The target is a type I restriction modification DNA specificity domain-containing protein from Mycoplasma, or possibly one domain of it.

Target sequence (residues unprefixed): MSDIVSIKRGEVSAKNSIKEGRYPFFTASKNSPERINKYSYDTNAILITITGHFLSFLYRGKFEASDHCFVLQVKNKNLFYFLFEQLKIKLQILHKEDSGILKTLRIQRLLNLNFPIPDDTILDKFNNICEDIQLKIENLNKRVESSENVKKHLLNKLFSQKIRVN

Starting antibody Fv (heavy H: and light L:, each numbered sequentially): VH: QVQLVQSGAEVVKPGASVKVSCKASGYTFTEYKIHWVRQAPGQGLEWIGSIDQKKGTLNYAQKFQGRATLTVDTSISTAYMELSRLRSDDTAVYYCTRGGPNGLMKFYVWGKGTTVTVSS VL: DIVMTQTPLSLSVTPGQPASISCKSSQSVTLLGLEDFLSWYLQKPGQSPQSLIYKASDRYSGVPDRFSGSGSGTDFTLKISRVEAEDVGVYYCGQDLYTPPTFGSGTKVEIK

Predicted structure:
Amino acid sequence: MSDIVSIKRGEVSAKNSIKEGRYPFFTASKNSPERINKYSYDTNAILITITGHFLSFLYRGKFEASDHCFVLQVKNKNLFYFLFEQLKIKLQILHKEDSGILKTLRIQRLLNLNFPIPDDTILDKFNNICEDIQLKIENLNKRVESSENVKKHLLNKLFSQKIRVN
Amino acid sequence: QVQLVQSGAEVVKPGASVKVSCKASGYTFTEYKIHWVRQAPGQGLEWIGSIDQKKGTLNYAQKFQGRATLTVDTSISTAYMELSRLRSDDTAVYYCTRGGPNGLMKFYVWGKGTTVTVSS
Amino acid sequence: DIVMTQTPLSLSVTPGQPASISCKSSQSVTLLGLEDFLSWYLQKPGQSPQSLIYKASDRYSGVPDRFSGSGSGTDFTLKISRVEAEDVGVYYCGQDLYTPPTFGSGTKVEIK
Repeated sequence: MSDIVSIKRGEVSAKNSIKEGRYPFFTASKNSPERINKYSYDTNAILITITGHFLSFLYRGKFEASDHCFVLQVKNKNLFYFLFEQLKIKLQILHKEDSGILKTLRIQRLLNLNFPIPDDTILDKFNNICEDIQLKIENLNKRVESSENVKKHLLNKLFSQKIRVN
Repeated sequence: QVQLVQSGAEVVKPGASVKVSCKASGYTFTEYKIHWVRQAPGQGLEWIGSIDQKKGTLNYAQKFQGRATLTVDTSISTAYMELSRLRSDDTAVYYCTRGGPNGLMKFYVWGKGTTVTVSS
Repeated sequence: DIVMTQTPLSLSVTPGQPASISCKSSQSVTLLGLEDFLSWYLQKPGQSPQSLIYKASDRYSGVPDRFSGSGSGTDFTLKISRVEAEDVGVYYCGQDLYTPPTFGSGTKVEIK
């Protein structure tokens, strides 16, 4: 894991969220991302909640992260979308294995995850599909930022759709 | 008709090298990757590696990294697999394969195999 | 590496009767639930492997319709509706989504 990603913990308390802030603010809240008027990151990243349900988010651009999130940057850009999908699955396995009432994701458990590497040609086709979907999500977010329910509906629908490779 | 014609059987001593050829016909050689798979006597199938003639990229199974060398000669539509520092457990039939359309299948067309026997 | 487990290791079948072969992968070989990167091969005695099924269920050209594949994710099945003498050999499943591509240990099918 550590040879394919870099991992940093967010440093901003979730209490600093601002209802109509300029930038997304990733927290451990089920309503994440929240909003904020500053950013510490300008990159392609996978955000993982350390507490609660070990949720994962994929984001590109300027954002802030709370001290309850890990910020993952993928060293090999071709693995960005694939690792996000794999992490979603493996994090839920880790969540079920945690017997505590207040579940906490330890960084060493994250670093110990192993991922099989897809064939180059298949990965290229997968990335093209994911890029098209991601661009549509980003364009919709810009145009309908005030419509929280429409955005949530479209994101759930687009990411839950099966993708056929031809 | 797509064909992969492999070189004849080889008997070699431990520590030596072997080079197996695979001549392709019936299609544009550079449009499809060539894969190499082996089968030891009474055993299953084991992937060795692949070569993408168009991009020039190589992939090897970790077990064969540093011992296997895959090359091509596009002027005669021929792929080669060389295996060095041979030992008795390298005795196997070595197959070349061509991938299918769109690169989604790796083992679409099979050569007939080349028997390599490593004997002291 | 993705481990492919075939069962049974051998089958003895009366001509005209059905046969069924199971293949299980140690991890999903399905891309986002749409494509199954699982193939089936037949190696007849003294021959190289030949391709039967790809995408878990699609037959290669020239393969009789008595061969059918099914399954998704980690669990796959090859069925022969009526086994014929020419179906004798070793059947392999294989995945080619992940590098290295890997194969099952094989299922030997014989006529009794």

Every structure and binding outcome described here comes from computational prediction, not from measurement.

## Variant 1

What do H:K33->R, L:L97->F and L:T99->V do to the starting design?

Computed binding goes up, and this variant becomes the parent sequence. H:R33 keeps lysine's hydrogen bond to target T121 and adds a salt bridge to D119. L:F97 retains leucine's contact with I122 and also reaches F82 and P118, while L:V99 newly rests against D119. Both light-chain positions keep their backbone hydrogen bonds, to D119 and I117 respectively. The pose shifts, and H:K55 and H:K106 lose their salt bridges. Fuller nonpolar packing may contribute, but no substitution can be credited alone.

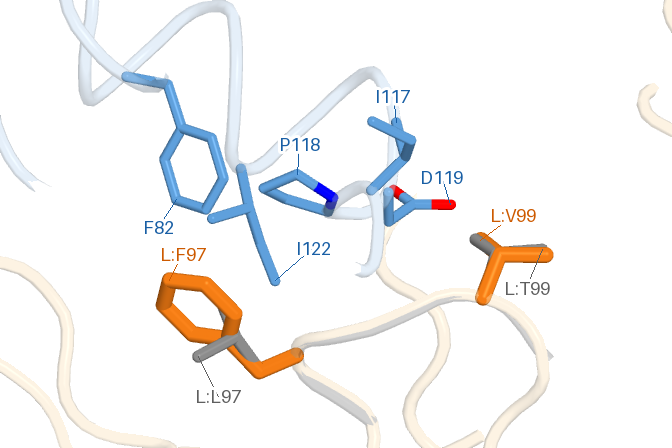
L:L97->F and L:T99->V, with old side chains in gray, new ones in orange and target F82, I117, P118, D119 and I122 in blue. Here and below, any dashes link polar atoms that lie close in one sampled model; the description keeps to bonds found in a majority of the models.

## Variant 2

How does a variant with H:N102->R, H:M105->L and L:F37->I compare?

It ranks about the same, so the parent sequence stays. H:N102 only grazes T121, and arginine finds no lasting partner. H:L105 loses methionine's contact with D119, which gains a salt bridge from H:K106. L:I37 meets I122 as phenylalanine does, suggesting that this contact does not require a ring.

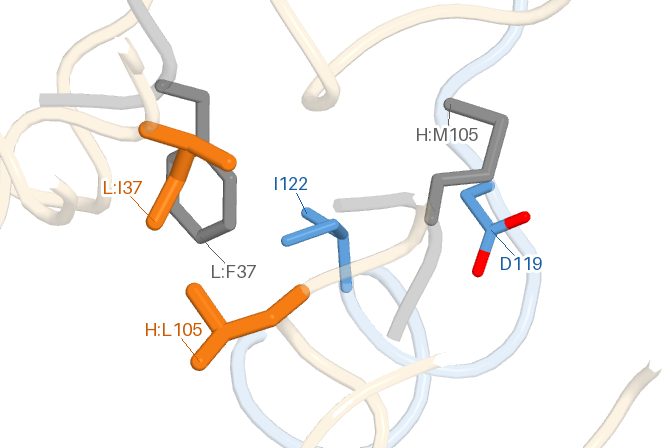
L:F37->I and H:M105->L beside target D119 and I122.

## Variant 3

What follows from combining L:L32->F, L:F37->Y and L:D96->T?

The set is predicted to boost binding and is carried forward in the new parent sequence. L:F32 covers F126 and I129, as leucine does, and extends to C130; the larger ring plausibly suits this nonpolar helix surface. Its neighbor L:L31 also gains I129. L:Y37 stays against I122 and adds a hydrogen bond to K125, while position L:96 remains peripheral. Elsewhere, H:R33 loses its hydrogen bond to T121, and L:K55 comes near the similarly charged K125.

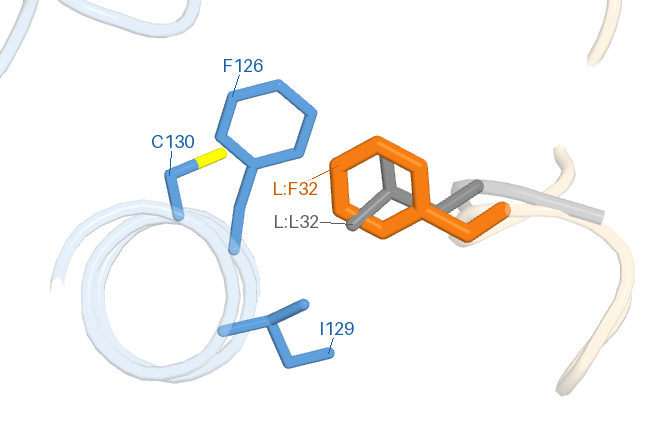
L:L32->F with target F126, I129 and C130.

## Variant 4

Where do H:K55->R, H:M105->R and L:D36->N leave the design?

It ranks worse, and the substitutions are dropped. H:R55 forms a salt bridge to D124 that lysine lacks in the parent, but H:R105 gives up methionine's packing against D119. Position L:36 has no stable contact either way. H:G103 and H:L104 also let go of T121, and L:L31 leaves I129. These losses may outweigh the added charge pairing.

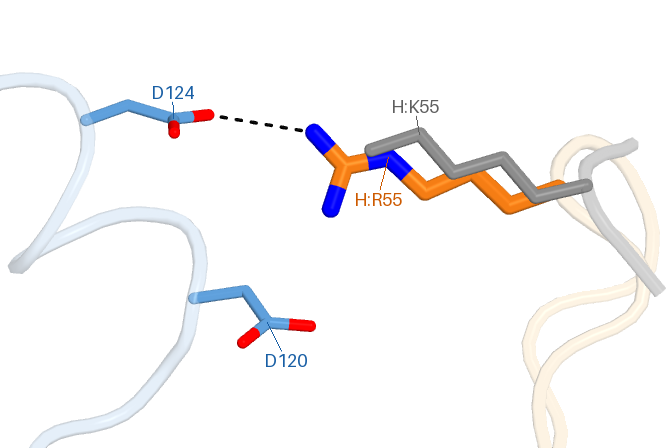
H:K55->R near target D120 and D124.

## Variant 5

Do H:L104->Y, L:Y37->F and L:T96->V change the prediction?

Computed binding holds roughly level, and the parent sequence is kept. H:Y104 trades leucine's packing against T121 for a glancing touch on K125. L:F37 still contacts I122 but lacks the hydroxyl that bonds to K125, and L:V96 is marginal, like threonine. That hydrogen bond appears dispensable, though H:M105 reaching I122 and L:K55 parting from K125 could mask a cost.

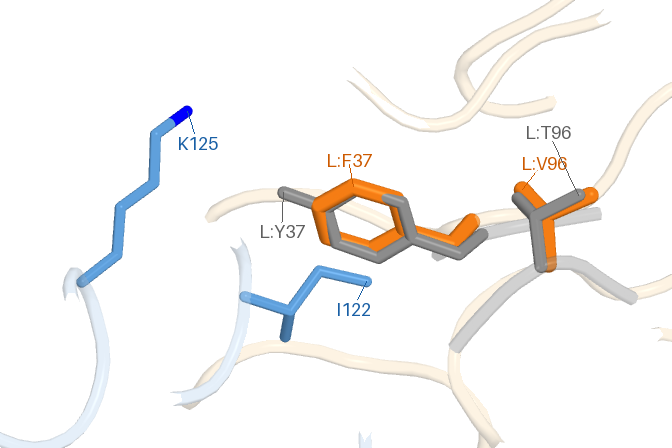
L:Y37->F and L:T96->V alongside target I122 and K125.

## Variant 6

How does the calculation treat H:G103->T, L:Q27->H and L:E35->D?

It disfavors them, so none is retained. The light-chain replacements preserve the old contacts: L:H27 lies against P116, and L:D35 pairs with K125. H:T103, however, loses glycine's backbone hydrogen bond to T121, and neighboring H:L104 and H:M105 lose their packing. A branched side chain may disturb a loop shape that glycine permits.

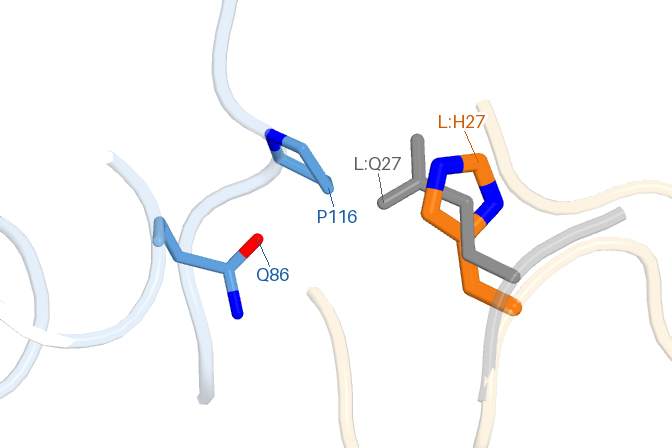
L:Q27->H with target Q86 and P116.

## Variant 7

What happens with H:N102->F, L:F32->I and L:V99->T?

By the model, this variant is far less likely to bind, and it is set aside. No reliable pose emerges, so new contacts cannot explain the result. In the parent, H:N102 has a backbone hydrogen bond with T121, L:F32 covers F126, I129 and C130, and L:V99 bonds to the I117 backbone and leans on D119. Separate parts of the interface thus change at once.

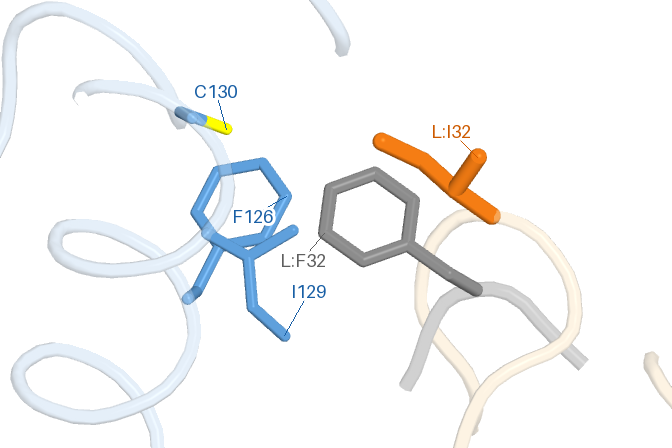
L:F32->I with target F126, I129 and C130.

## Variant 8

What is the effect of H:R33->K, L:Y37->F and L:Y98->F?

The ranking hardly moves, and the parent sequence stands. H:K33 only brushes D119, where arginine forms a salt bridge, and L:F37 keeps I122 without bonding to K125. L:F98 preserves tyrosine's contacts with F82, P116, I117 and P118, suggesting that the ring matters more than the hydroxyl on this nonpolar patch. A new hydrogen bond from L:Q27 to K90 may help offset the losses.

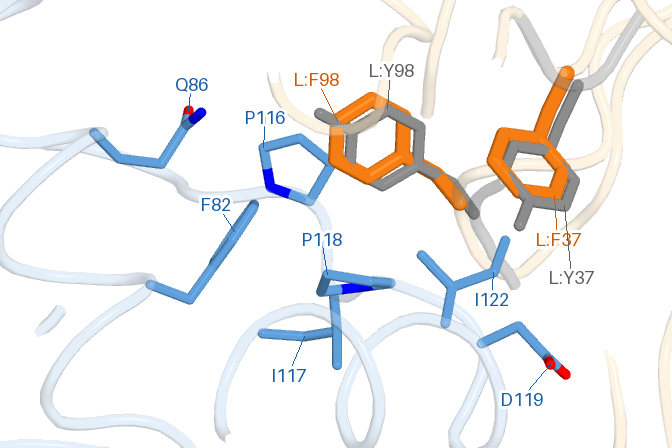
L:Y98->F and L:Y37->F among target residues including F82, P116, P118 and I122.

## Variant 9

How do H:R33->W, H:G103->A and H:L104->R fare?

Computed binding goes down, and they are discarded. Uncharged tryptophan cannot replace arginine's salt bridge and merely skims D119. H:A103 loses glycine's backbone hydrogen bond to T121, and H:R104 keeps only a trace of leucine's contact there. Together they appear to loosen the heavy chain's hold on the start of this target helix.

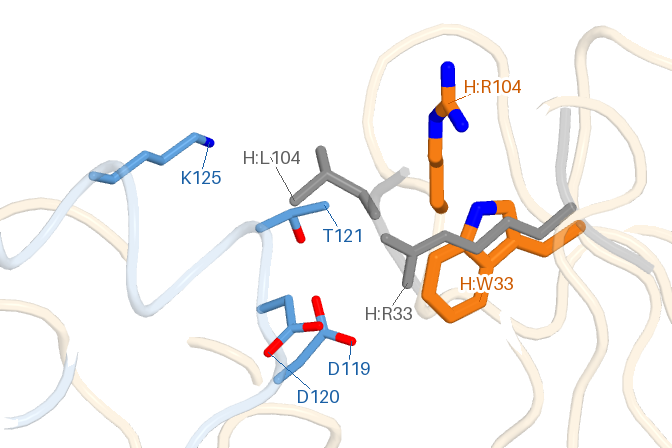
H:R33->W and H:L104->R near target D119, D120, T121 and K125.

## Variant 10

What does the model make of L:L31->F, L:F32->Y and L:F97->Y?

The variant ranks far worse and is not kept. L:F31 adds I122 to leucine's contacts with K125, F126 and I129, and L:Y97 keeps phenylalanine's contacts. L:Y32 loses C130, while the unchanged L:Y98 loses F82. These modest differences do not explain so large a drop. Crowding, or the cost of placing hydroxyls against nonpolar surface, is a possible cause.

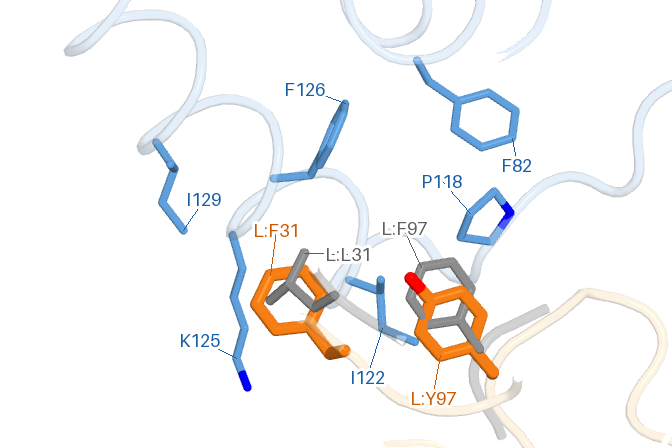
L:L31->F and L:F97->Y with target F82, P118, I122, K125, F126 and I129.

## Variant 11

What is predicted for H:G103->N, L:F32->Y and L:Y98->D?

They are predicted to diminish binding greatly, leaving the parent sequence in place. The model cannot place this variant with confidence, so any explanation rests on the old contacts. Aspartate would put a charge where L:Y98 covers nonpolar F82, P116, I117 and P118. The other substitutions may also disturb H:G103's bond to T121 and L:F32's fit against the helix.

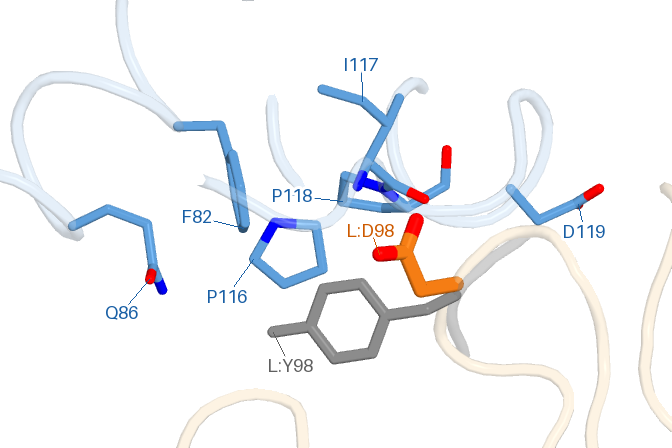
L:Y98->D, with the variant overlaid on the parent's pose, near target F82, Q86 and P116 through D119.

## Variant 12

How does the design respond to L:F32->L, L:Y37->W and L:Y98->L?

Computed binding falls sharply, and the variant is dropped. Its pose is too uncertain for contacts to be read. Leucine at L:32 is compatible with the starting pose, which casts more suspicion on the other substitutions. Tryptophan may be too bulky for tyrosine's place beside I122 and K125, and leucine may not replace the flat ring of L:Y98 against F82 and the prolines.

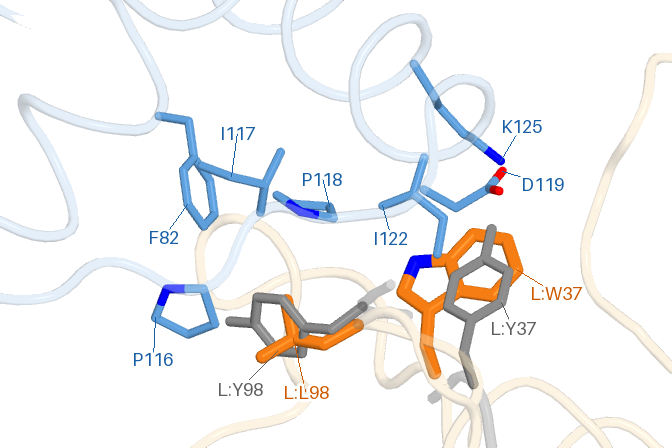
L:Y98->L and L:Y37->W with target residues including F82, P116, P118, I122 and K125.

## Variant 13

Where does a variant carrying L:E35->D, L:F97->V and L:V99->T rank?

It ranks worse than the parent sequence, which is retained. Backbone hydrogen bonds survive, but the smaller L:V97 no longer reaches P118 or I122, and L:T99 loses valine's packing against D119. The pose shifts, taking L:L31 and L:F32 off I129. L:D35 loses the salt bridge to K125; since aspartate keeps it in variant 6, that loss may reflect the shift.

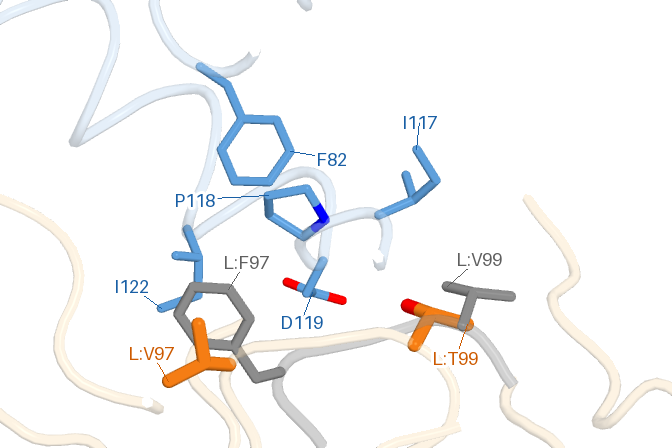
L:F97->V and L:V99->T beside target F82, I117, P118, D119 and I122.

## Variant 14

What comes of H:L104->S, L:E35->R and L:K55->F?

The calculation disfavors this combination, and it goes no further. Small, polar serine loses leucine's contact with T121. Reversing the charge at L:35 removes the salt bridge to K125, and L:Y37's hydrogen bond to that lysine also disappears. L:F55 takes away a positive charge near K125 but makes no lasting contact, so any relief of repulsion seems insufficient.

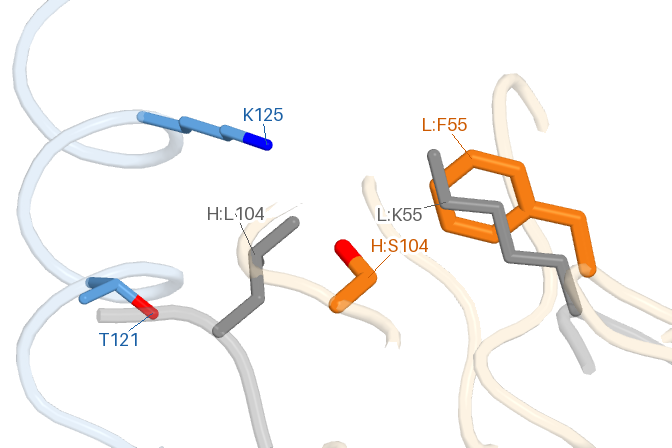
H:L104->S and L:K55->F near target T121 and K125.

## Variant 15

How do L:F97->Y, L:Y98->A and L:V99->Q affect the design?

They make it less likely to bind, by the model, and are not adopted. L:Y97 exchanges I122 for P116, keeping P118 and its backbone bond to D119. L:A98 leaves only faint contacts where the ring covers F82 and P116 through P118. L:Q99 gains a hydrogen bond to D119 but loses the backbone pairing with I117. Gains elsewhere, including a salt bridge from H:K55 to D124, apparently do not compensate.

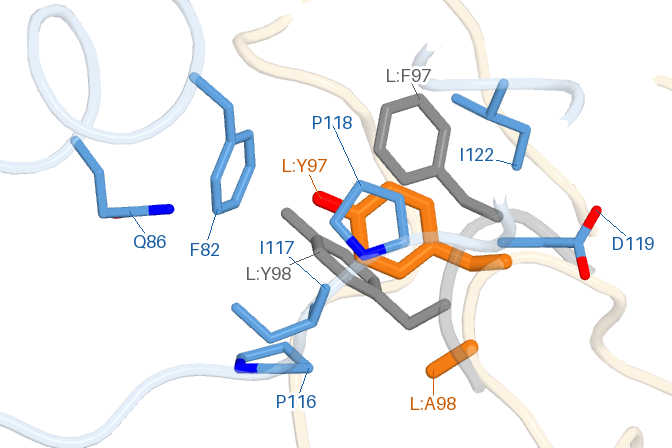
L:F97->Y and L:Y98->A with target F82, Q86, P116 through D119, and I122.

## Variant 16

What results from H:R33->G, H:G103->V and L:L34->Q?

Computed binding declines, so the parent sequence is unchanged. Glycine at H:33 removes the salt bridge to D119. H:V103 settles against D119, T121 and I122 but lacks glycine's backbone hydrogen bond to T121. L:Q34 loses leucine's slight touch on I129, and L:L31 also leaves that residue. The added packing seems not to repay these losses.

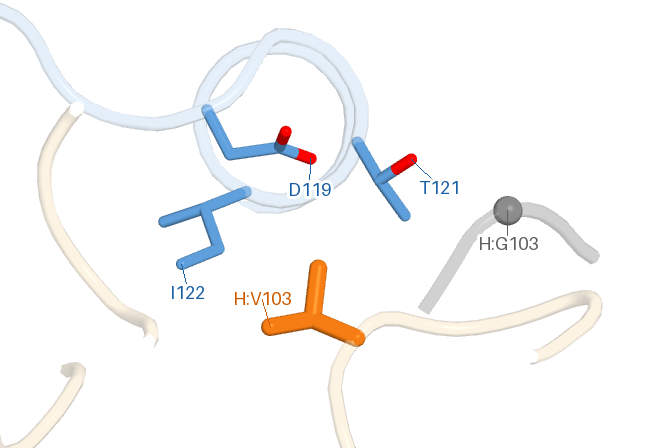
H:G103->V, with the parent overlaid on the variant's pose, beside target D119, T121 and I122.

## What the predictions favor

The best design is variant 3, which carries H:K33->R, L:L32->F, L:F37->Y, L:D96->T, L:L97->F and L:T99->V. It ranks far better than the start, and its interface is predicted with moderate confidence.

Final sequence: VH: QVQLVQSGAEVVKPGASVKVSCKASGYTFTEYRIHWVRQAPGQGLEWIGSIDQKKGTLNYAQKFQGRATLTVDTSISTAYMELSRLRSDDTAVYYCTRGGPNGLMKFYVWGKGTTVTVSS VL: DIVMTQTPLSLSVTPGQPASISCKSSQSVTLFGLEDYLSWYLQKPGQSPQSLIYKASDRYSGVPDRFSGSGSGTDFTLKISRVEAEDVGVYYCGQTFYVPPTFGSGTKVEIK

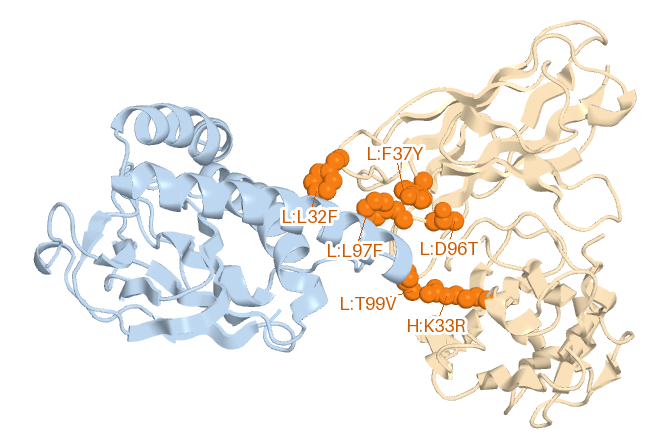
The whole final complex, with the target in pale blue, the binder in pale orange and side chains that differ from the start as orange spheres.

Because substitutions come in groups, the preferences at single positions are inferences. The predictions favor a light chain that covers the target's nonpolar surfaces. In CDR-L3, that means phenylalanine at L:97 against P118 and I122, tyrosine or phenylalanine at L:98 over F82 and P116 through P118, and valine at L:99, with backbone hydrogen bonds to I117 and D119. In CDR-L1, L:L31 and L:F32 suit the helix face around F126 and I129, and an acidic L:35 complements K125. Position L:37 can meet I122 with tyrosine, phenylalanine or isoleucine.

On the heavy chain, the predictions favor glycine at H:103, bonded through the backbone to T121, and arginine or lysine at H:33 near D119. Disfavored variants include those that add a side chain at H:103, remove the ring at L:97 or L:98, put tyrosine at L:32 or L:97, or reverse the charge at L:35. A salt bridge to D124 does not appear worth the loss of central contacts.